# A helical minibinder against DNA polymerase III subunit chi

A phenylalanine set among lysines and arginines marks this site on DNA polymerase III subunit chi from Gammaproteobacteria. Its ring projects from a helix that lies beside β-strands, and helix and strands together form the surface facing an 85-residue minibinder.

Target sequence: MTQVEFYIMEDERPRAAFRHSVALIQKAFQSNRKVFIHTESKRDAEAMDEILWTQDPSSFLPHTLHGDAPGINAPIEIGYGELPSLRPDILINLTSEVPHFHGQFERLIEFVCGDEERKEKARERFKFYRDRGYPLQHYKVES

Starting binder sequence: MRRRRRSRRDIEEFERLAQMTDEEAIAAMADIDAETFVDMAADYADAGGDEGDIQPLLFIYMVDHPEAAEEIEEFQAVLRERARR

Modelled complex:
Amino acid sequence: MTQVEFYIMEDERPRAAFRHSVALIQKAFQSNRKVFIHTESKRDAEAMDEILWTQDPSSFLPHTLHGDAPGINAPIEIGYGELPSLRPDILINLTSEVPHFHGQFERLIEFVCGDEERKEKARERFKFYRDRGYPLQHYKVES
Amino acid sequence: MRRRRRSRRDIEEFERLAQMTDEEAIAAMADIDAETFVDMAADYADAGGDEGDIQPLLFIYMVDHPEAAEEIEEFQAVLRERARR
């Protein structure tokens, strides 16, 4: 059953969750896991793509932006509303809503950001998963 | 952490928190320190309380009390171990 993990961000800078997700993606790739990164918009997907290319230049993370390279089987895929092209092991949710395809992964990674609106949305998502019997864990992320 | 004896009041108080809206629970928990909160949750769990009531309150508490993270994460691990039995 999909294991849901909430990362509670202390870092309040814009896109702190995007930057933290790089470390999670690196660990997943090193363990031969496929990752889908779910974003709210094309702009966010492009921002995540740039972060993957630039944040750790000593690490190569093969990835595609969904729709840019049909038929490419990269282990890391970034999307903004589409279904994953491959069946991923791990979903990283960088949106404020529960993904429609939430029950299909080994792990589902969620973030809680510091402003009150995003905290409220995260509480709603947590209860959505609780009501459906998903295993839940939450952790504090320190800057 | 020193575990005190189970209290009927703690169990009833936790049950009340579990039935509140998120906004009400946040307000009610604002003045409860982490040790007291974890003791209440543990008493509720020991009395056979539903983990589905406990998990959301742990989450809500930690979001607004980040200084309590170690105690809350430690208690989460205890709950996970109980579920594996």

All structures and binding effects described here are predicted by computation, and none is measured experimentally. Each variant carries substitutions in the binder and is compared with the template, the best design up to that point.

## Helix 4 and the following loop

The p.Pro56Lys variant is predicted to bind far more weakly than the starting design. In binder helix 4, Pro56 rests against target Phe126 and Arg130, whereas the lysine variant cannot be placed reliably on the target. A positive charge near Arg130 is a plausible cause, although there is no dependable structure to confirm it.

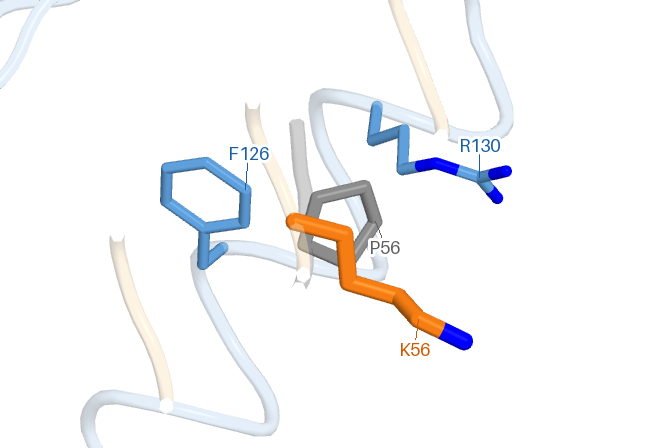
The p.Pro56Lys substitution, with the old side chain in gray, the new one in orange, and target Phe126 and Arg130 in blue. Here and below, any dashes link polar atoms that lie close in one sampled model; the discussion ignores those that don't recur across predictions.

Substitution p.Phe59Trp is predicted to diminish binding sharply. Binder Phe59 reaches from helix 4 into the center of the site, among target Phe6, Ile8, Val112, Ala122, Arg123, Phe126 and His138. With tryptophan, no trustworthy binding arrangement emerges. The larger ring probably fits this enclosed space poorly, and the template keeps Phe59.

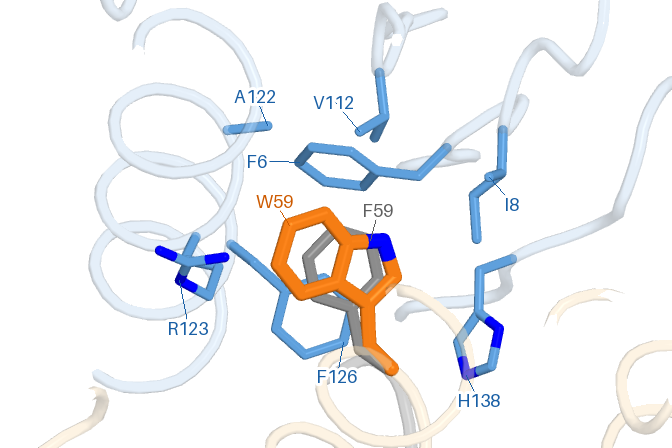
The p.Phe59Trp variant overlaid on the template's pose, with target Phe6, Ile8, Val112, Ala122, Arg123, Phe126 and His138.

With p.Pro66Ala, the binder is predicted to bind more weakly. Pro66, in the loop after helix 4, makes a backbone hydrogen bond to target Lys140, while alanine only lies against that residue. Binder Ile60 also loses contact with target Arg123, as does binder Val63 with target Ile8. Proline is retained, and its rigidity may help position the neighboring helix.

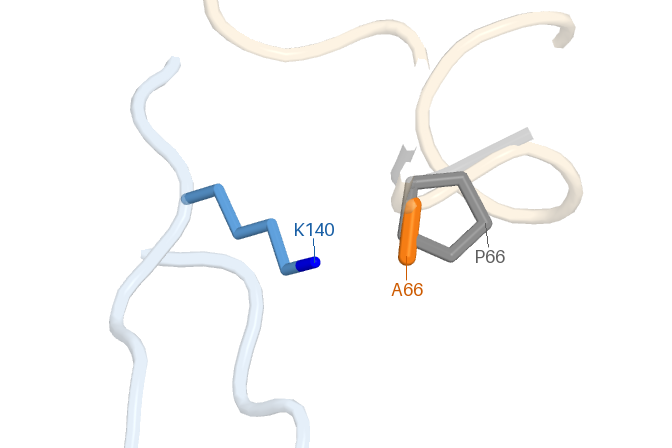
The p.Pro66Ala substitution beside target Lys140.

The p.Pro56Leu substitution is predicted to boost binding greatly. Leucine preserves the contact with target Phe126 and meets Lys127 in place of Arg130. Target Arg130, in turn, trades its hydrogen bond to the backbone of binder Gly52 for a salt bridge with binder Asp53. Leucine probably suits the helix better than proline while offering an uncharged, nonpolar surface to the target's ring. This variant becomes the template.

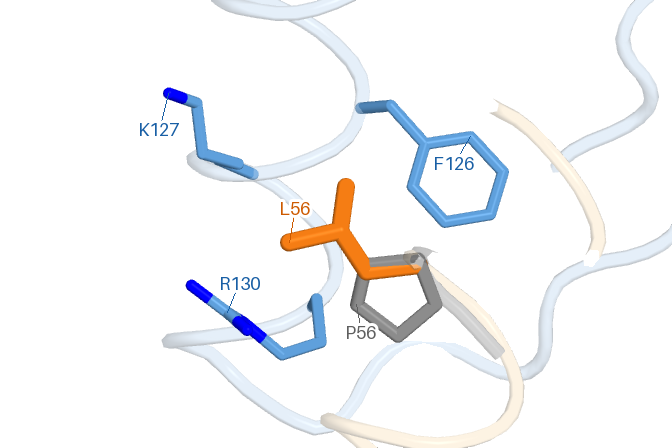
The p.Pro56Leu substitution with target Phe126, Lys127 and Arg130.

## Contacts with the target's strands

The pair p.Val63Ile/p.Arg80Met leaves predicted binding about the same. In helix 4, isoleucine touches target Ile8, Val112 and Lys119, just as valine does. In helix 5, methionine stays against target Gln137 but lacks arginine's hydrogen bond to it. Either both effects are small or they offset each other, and neither substitution is carried forward.

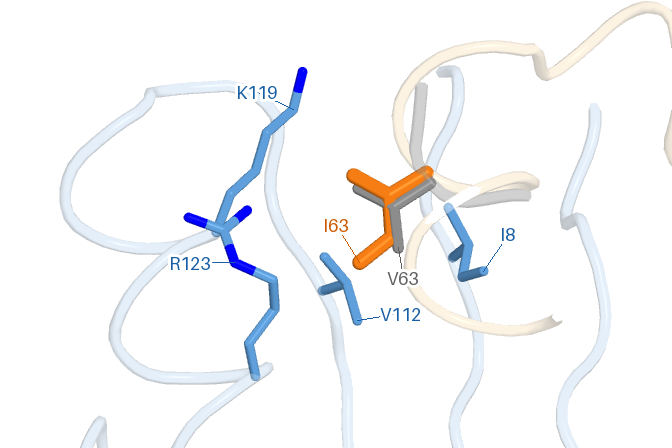
The p.Val63Ile substitution with target Ile8, Val112, Lys119 and Arg123.

Variant p.Ile72Thr/p.Glu73Trp is predicted to bind more weakly and is set aside. Both positions lie in helix 5. Binder Ile72 sits against target His138, which the smaller threonine scarcely reaches. Tryptophan maintains the contact of Glu73 with target Tyr139 but gives up its hydrogen bond to the backbone of target Lys140, and binder Met62 loses touch with Tyr139. Any of these losses could contribute, so neither substitution can be singled out.

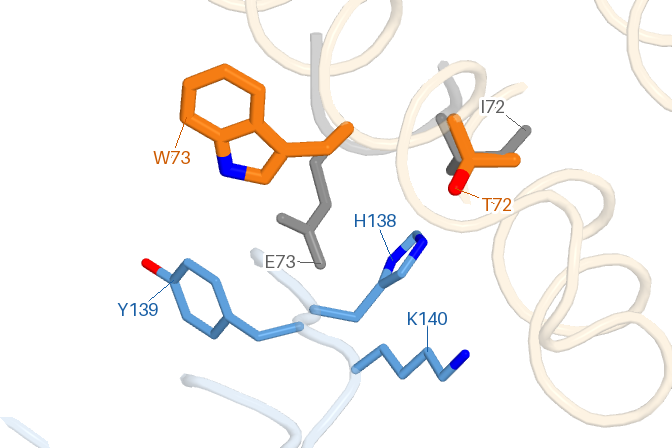
The p.Ile72Thr/p.Glu73Trp substitutions with target His138, Tyr139 and Lys140.

For p.Phe59Lys, the prediction is much weaker binding. The binder's phenylalanine spans the target's strands and helix, from Phe6 and Val112 to Phe126, and with lysine the position of the binder becomes uncertain. Burying a charge in this largely nonpolar pocket is likely to be costly, as is removing the ring. Phe59 stays.

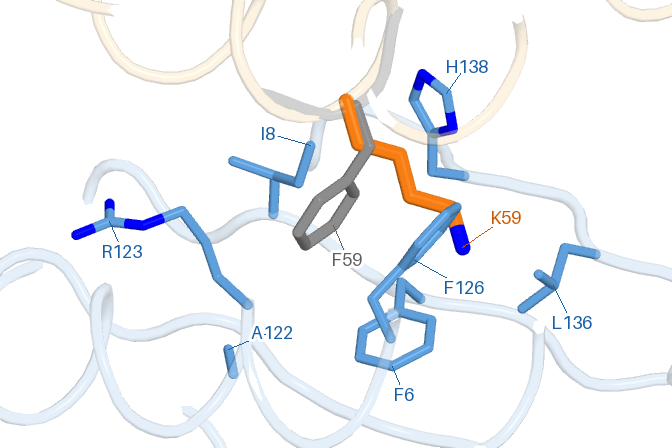
The p.Phe59Lys variant overlaid on the template's pose, with target Phe6, Ile8, Ala122, Arg123, Phe126, Leu136 and His138.

## Binder helices 2 and 4 and the target helix

Substitution p.Ala27Glu has no appreciable effect on predicted binding. Neither alanine nor glutamate makes a persistent contact with the target from this position in helix 2, which is consistent with the result. The template is unchanged.

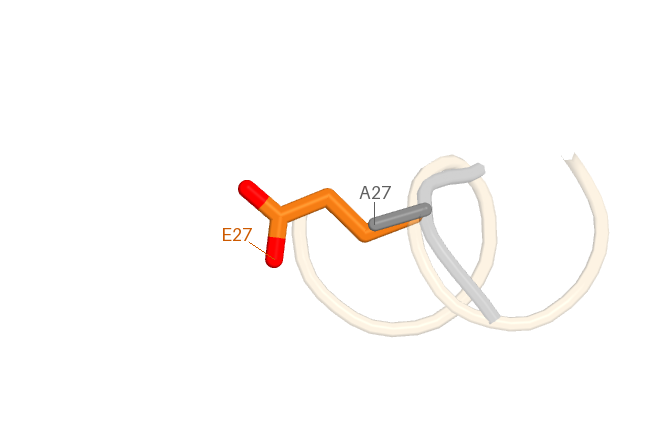
The p.Ala27Glu substitution, with no target residue near enough to be drawn.

Together, p.Gln55Ser/p.Ile60Phe are predicted to boost binding. In helix 4, Gln55 lies against target Phe126, whereas serine only grazes Phe126, Leu136 and His138. Phenylalanine at binder position 60 contacts target Arg123, as isoleucine does, and its flat ring may offer the arginine a better surface.

Nearby contacts also shift. Binder Asp22 loses its packing and salt bridge with target Arg123 and settles against Lys127. Target Arg130 gives up its salt bridge with binder Asp53, regains the backbone hydrogen bond from binder Gly52 and meets binder Leu56. The gain cannot be assigned to one substitution from this variant alone, and both enter the template.

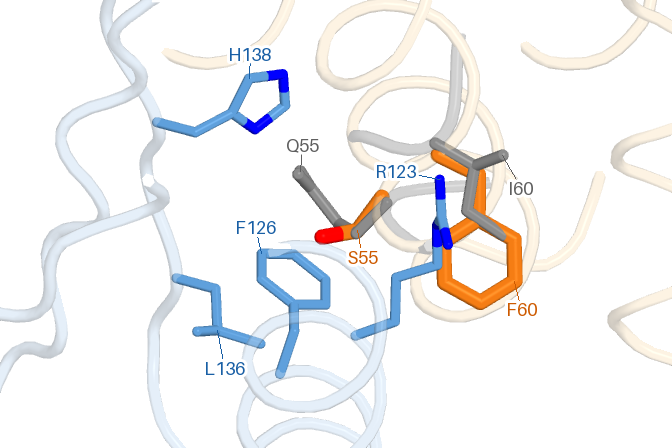
The p.Gln55Ser/p.Ile60Phe substitutions with target Arg123, Phe126, Leu136 and His138.

Predicted binding is essentially unchanged by p.Asp64Glu. Either acid at this helix 4 position forms salt bridges with target Lys119 and Arg123 while lying near the negative charge of target Glu116. The longer side chain thus appears to preserve the balance of attraction and repulsion. Binder Ile72 gains a contact with target His138, and binder Leu56 loses one with target Arg130. Asp64 is retained.

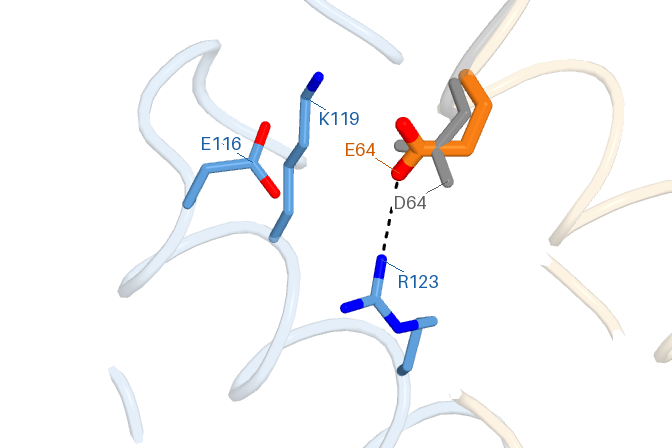
The p.Asp64Glu substitution with target Glu116, Lys119 and Arg123.

## The His138 strand and the central pocket

The combination p.Pro66Gln/p.Gln76His is predicted to diminish binding and is not adopted. In the current template, binder Pro66 touches target Glu10 and Lys140. Glutamine instead touches Ile8 and Lys140 and makes a backbone hydrogen bond to the latter. In helix 5, histidine keeps the hydrogen bond that Gln76 makes to target His138, but not the accompanying packing, while binder Asp53 gains a salt bridge with target Arg130. Binder Val63 separates from target Ile8, as it does with p.Pro66Ala. This again suggests a positioning role for proline, although His76 may share responsibility.

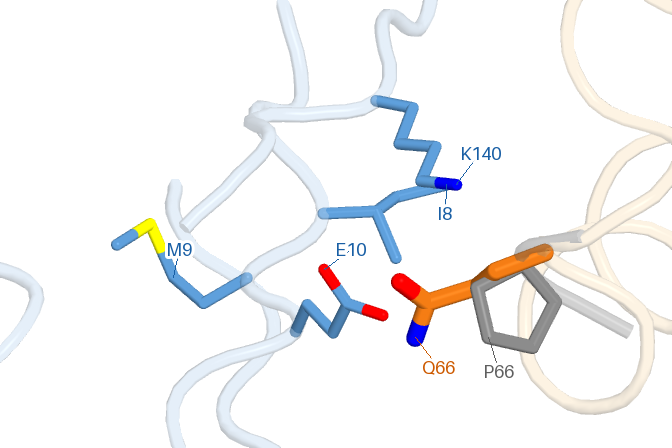
The p.Pro66Gln substitution with target Ile8, Met9, Glu10 and Lys140.

The p.Met62His variant is predicted to bind more tightly. From helix 4, methionine contacts target Ile8, His138, Tyr139 and Lys140. Histidine keeps all but Lys140 and adds a hydrogen bond to His138. Binder Leu58 now also meets target His138, and binder Gln76 gains both a contact with target Gln137 and a hydrogen bond to the His138 backbone. A ring that can both pack and hydrogen bond seems well suited to this partly polar strand. His62 joins the template.

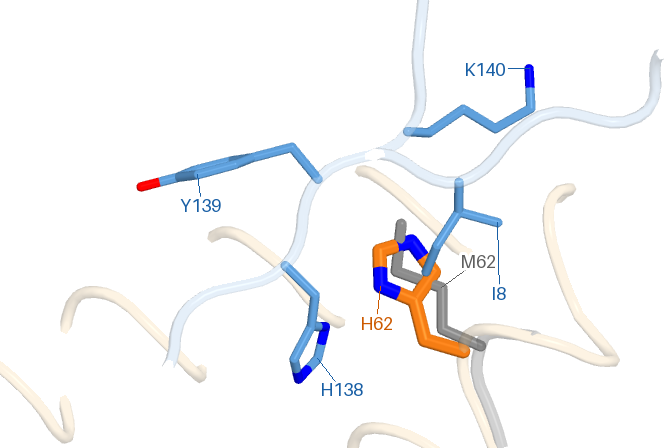
The p.Met62His substitution with target Ile8, His138, Tyr139 and Lys140.

With p.Leu56Gln/p.Phe59Trp, binding is predicted to be far weaker. Glutamine retains leucine's contacts with target Phe126 and Arg130 but not Lys127, which also loses its packing and salt bridge with binder Asp22. Tryptophan here occupies the pocket, touching target Phe6, Val112, Phe126 and His138 as phenylalanine does, adding Ile8 and Ala122 and losing Arg123. Given the earlier result for p.Phe59Trp alone, tryptophan may explain much of the decline, but the share due to glutamine is unknown. Neither is kept.

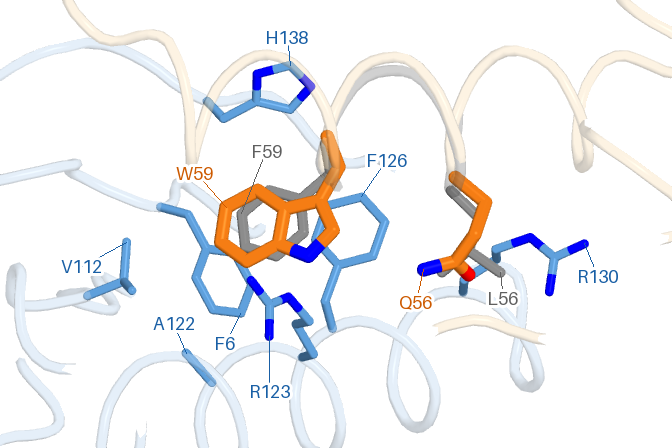
The p.Leu56Gln/p.Phe59Trp substitutions with target Phe6, Val112, Ala122, Arg123, Phe126, Arg130 and His138.

## The rim near target Leu136 and Gln137

Variant p.Arg80Tyr is predicted to bind about as tightly as the template. Binder Arg80 rests against target Gln137, while tyrosine makes only glancing contact. As with the earlier variant containing methionine here, the result suggests that this part of helix 5 contributes little. Arginine remains.

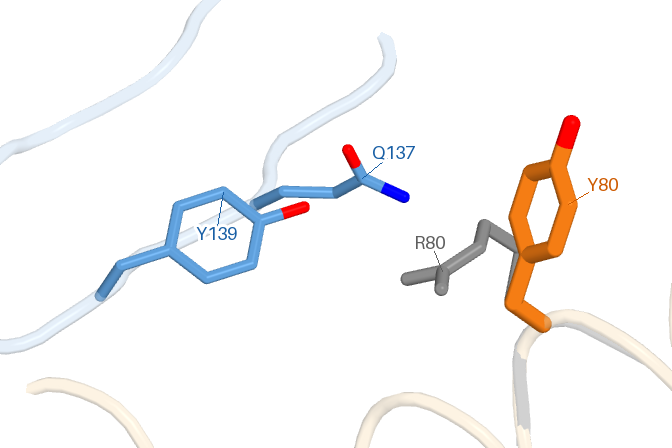
The p.Arg80Tyr substitution with target Gln137 and Tyr139.

The reversion p.Ser55Gln makes little difference to predicted binding and is not carried forward. Serine brushes target Phe126, Leu136 and His138, and glutamine is similarly loose against Phe126, Arg130 and Leu136. Since glutamine can return without evident cost, Phe60 is the likelier source of the gain from p.Gln55Ser/p.Ile60Phe, although the template has since acquired His62.

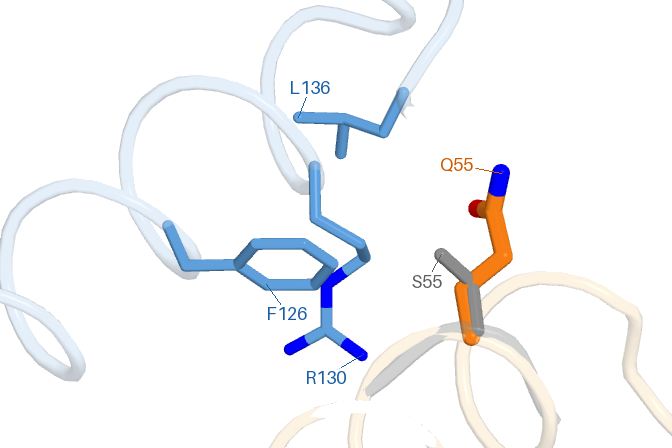
The p.Ser55Gln substitution with target Phe126, Arg130 and Leu136.

Substitution p.Ser55Ala is predicted to be roughly neutral for binding. Alanine keeps serine's faint contacts with target Phe126 and His138 and loses that with Leu136. The hydroxyl group therefore appears dispensable, though the template keeps Ser55.

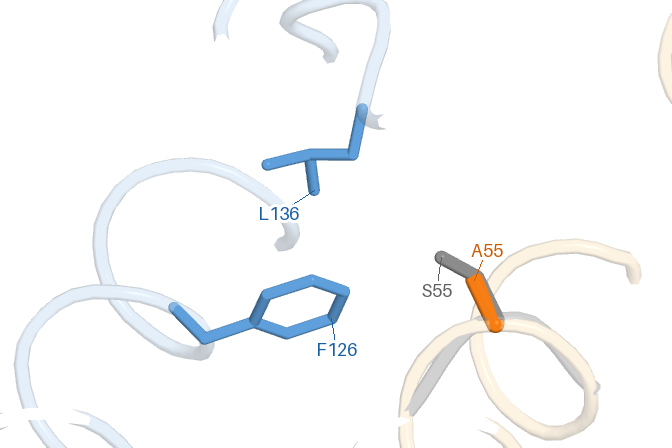
The p.Ser55Ala substitution with target Phe126 and Leu136.

## The interface as a whole

The best design overall carries p.Gln55Ser/p.Pro56Leu/p.Ile60Phe/p.Met62His. It is predicted to bind far more tightly than the starting design, and its interface is modelled with confidence.

Final binder sequence: MRRRRRSRRDIEEFERLAQMTDEEAIAAMADIDAETFVDMAADYADAGGDEGDISLLLFFYHVDHPEAAEEIEEFQAVLRERARR

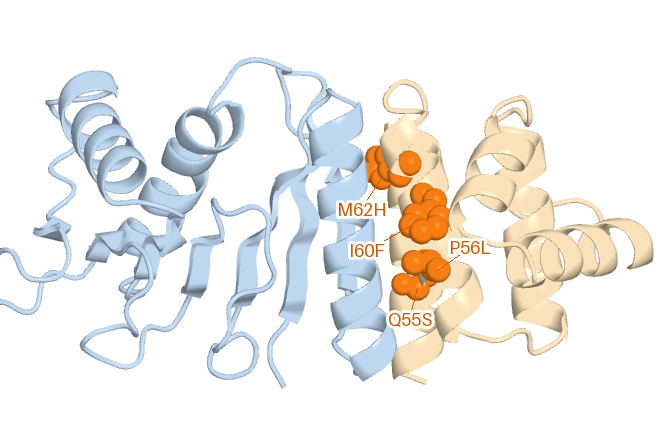
The final complex, with the target in pale blue, the binder in pale orange, and side chains that differ from the start as orange spheres.

The predictions favor an interface carried by binder helix 4. They call for phenylalanine at position 59 in the pocket between the target's helix and strands, a nonpolar leucine at 56 against target Phe126, and a hydrogen-bonding histidine at 62 beside target His138. An aromatic ring at 60 against target Arg123 probably helps. Valine or isoleucine appears acceptable at 63, as does either acid at 64 opposite target Lys119 and Arg123. Binder positions 27, 55 and 80 tolerate the replacements examined.

Around this core, the favored designs retain Pro66 in the loop and Ile72, Glu73 and Gln76 in helix 5, the last two hydrogen bonding to the target's backbone, although the evidence for these helix 5 residues comes only from paired substitutions. The predictions argue against replacing Pro66 and, most strongly, against lysine at 56 or 59 and the extra bulk of tryptophan at 59.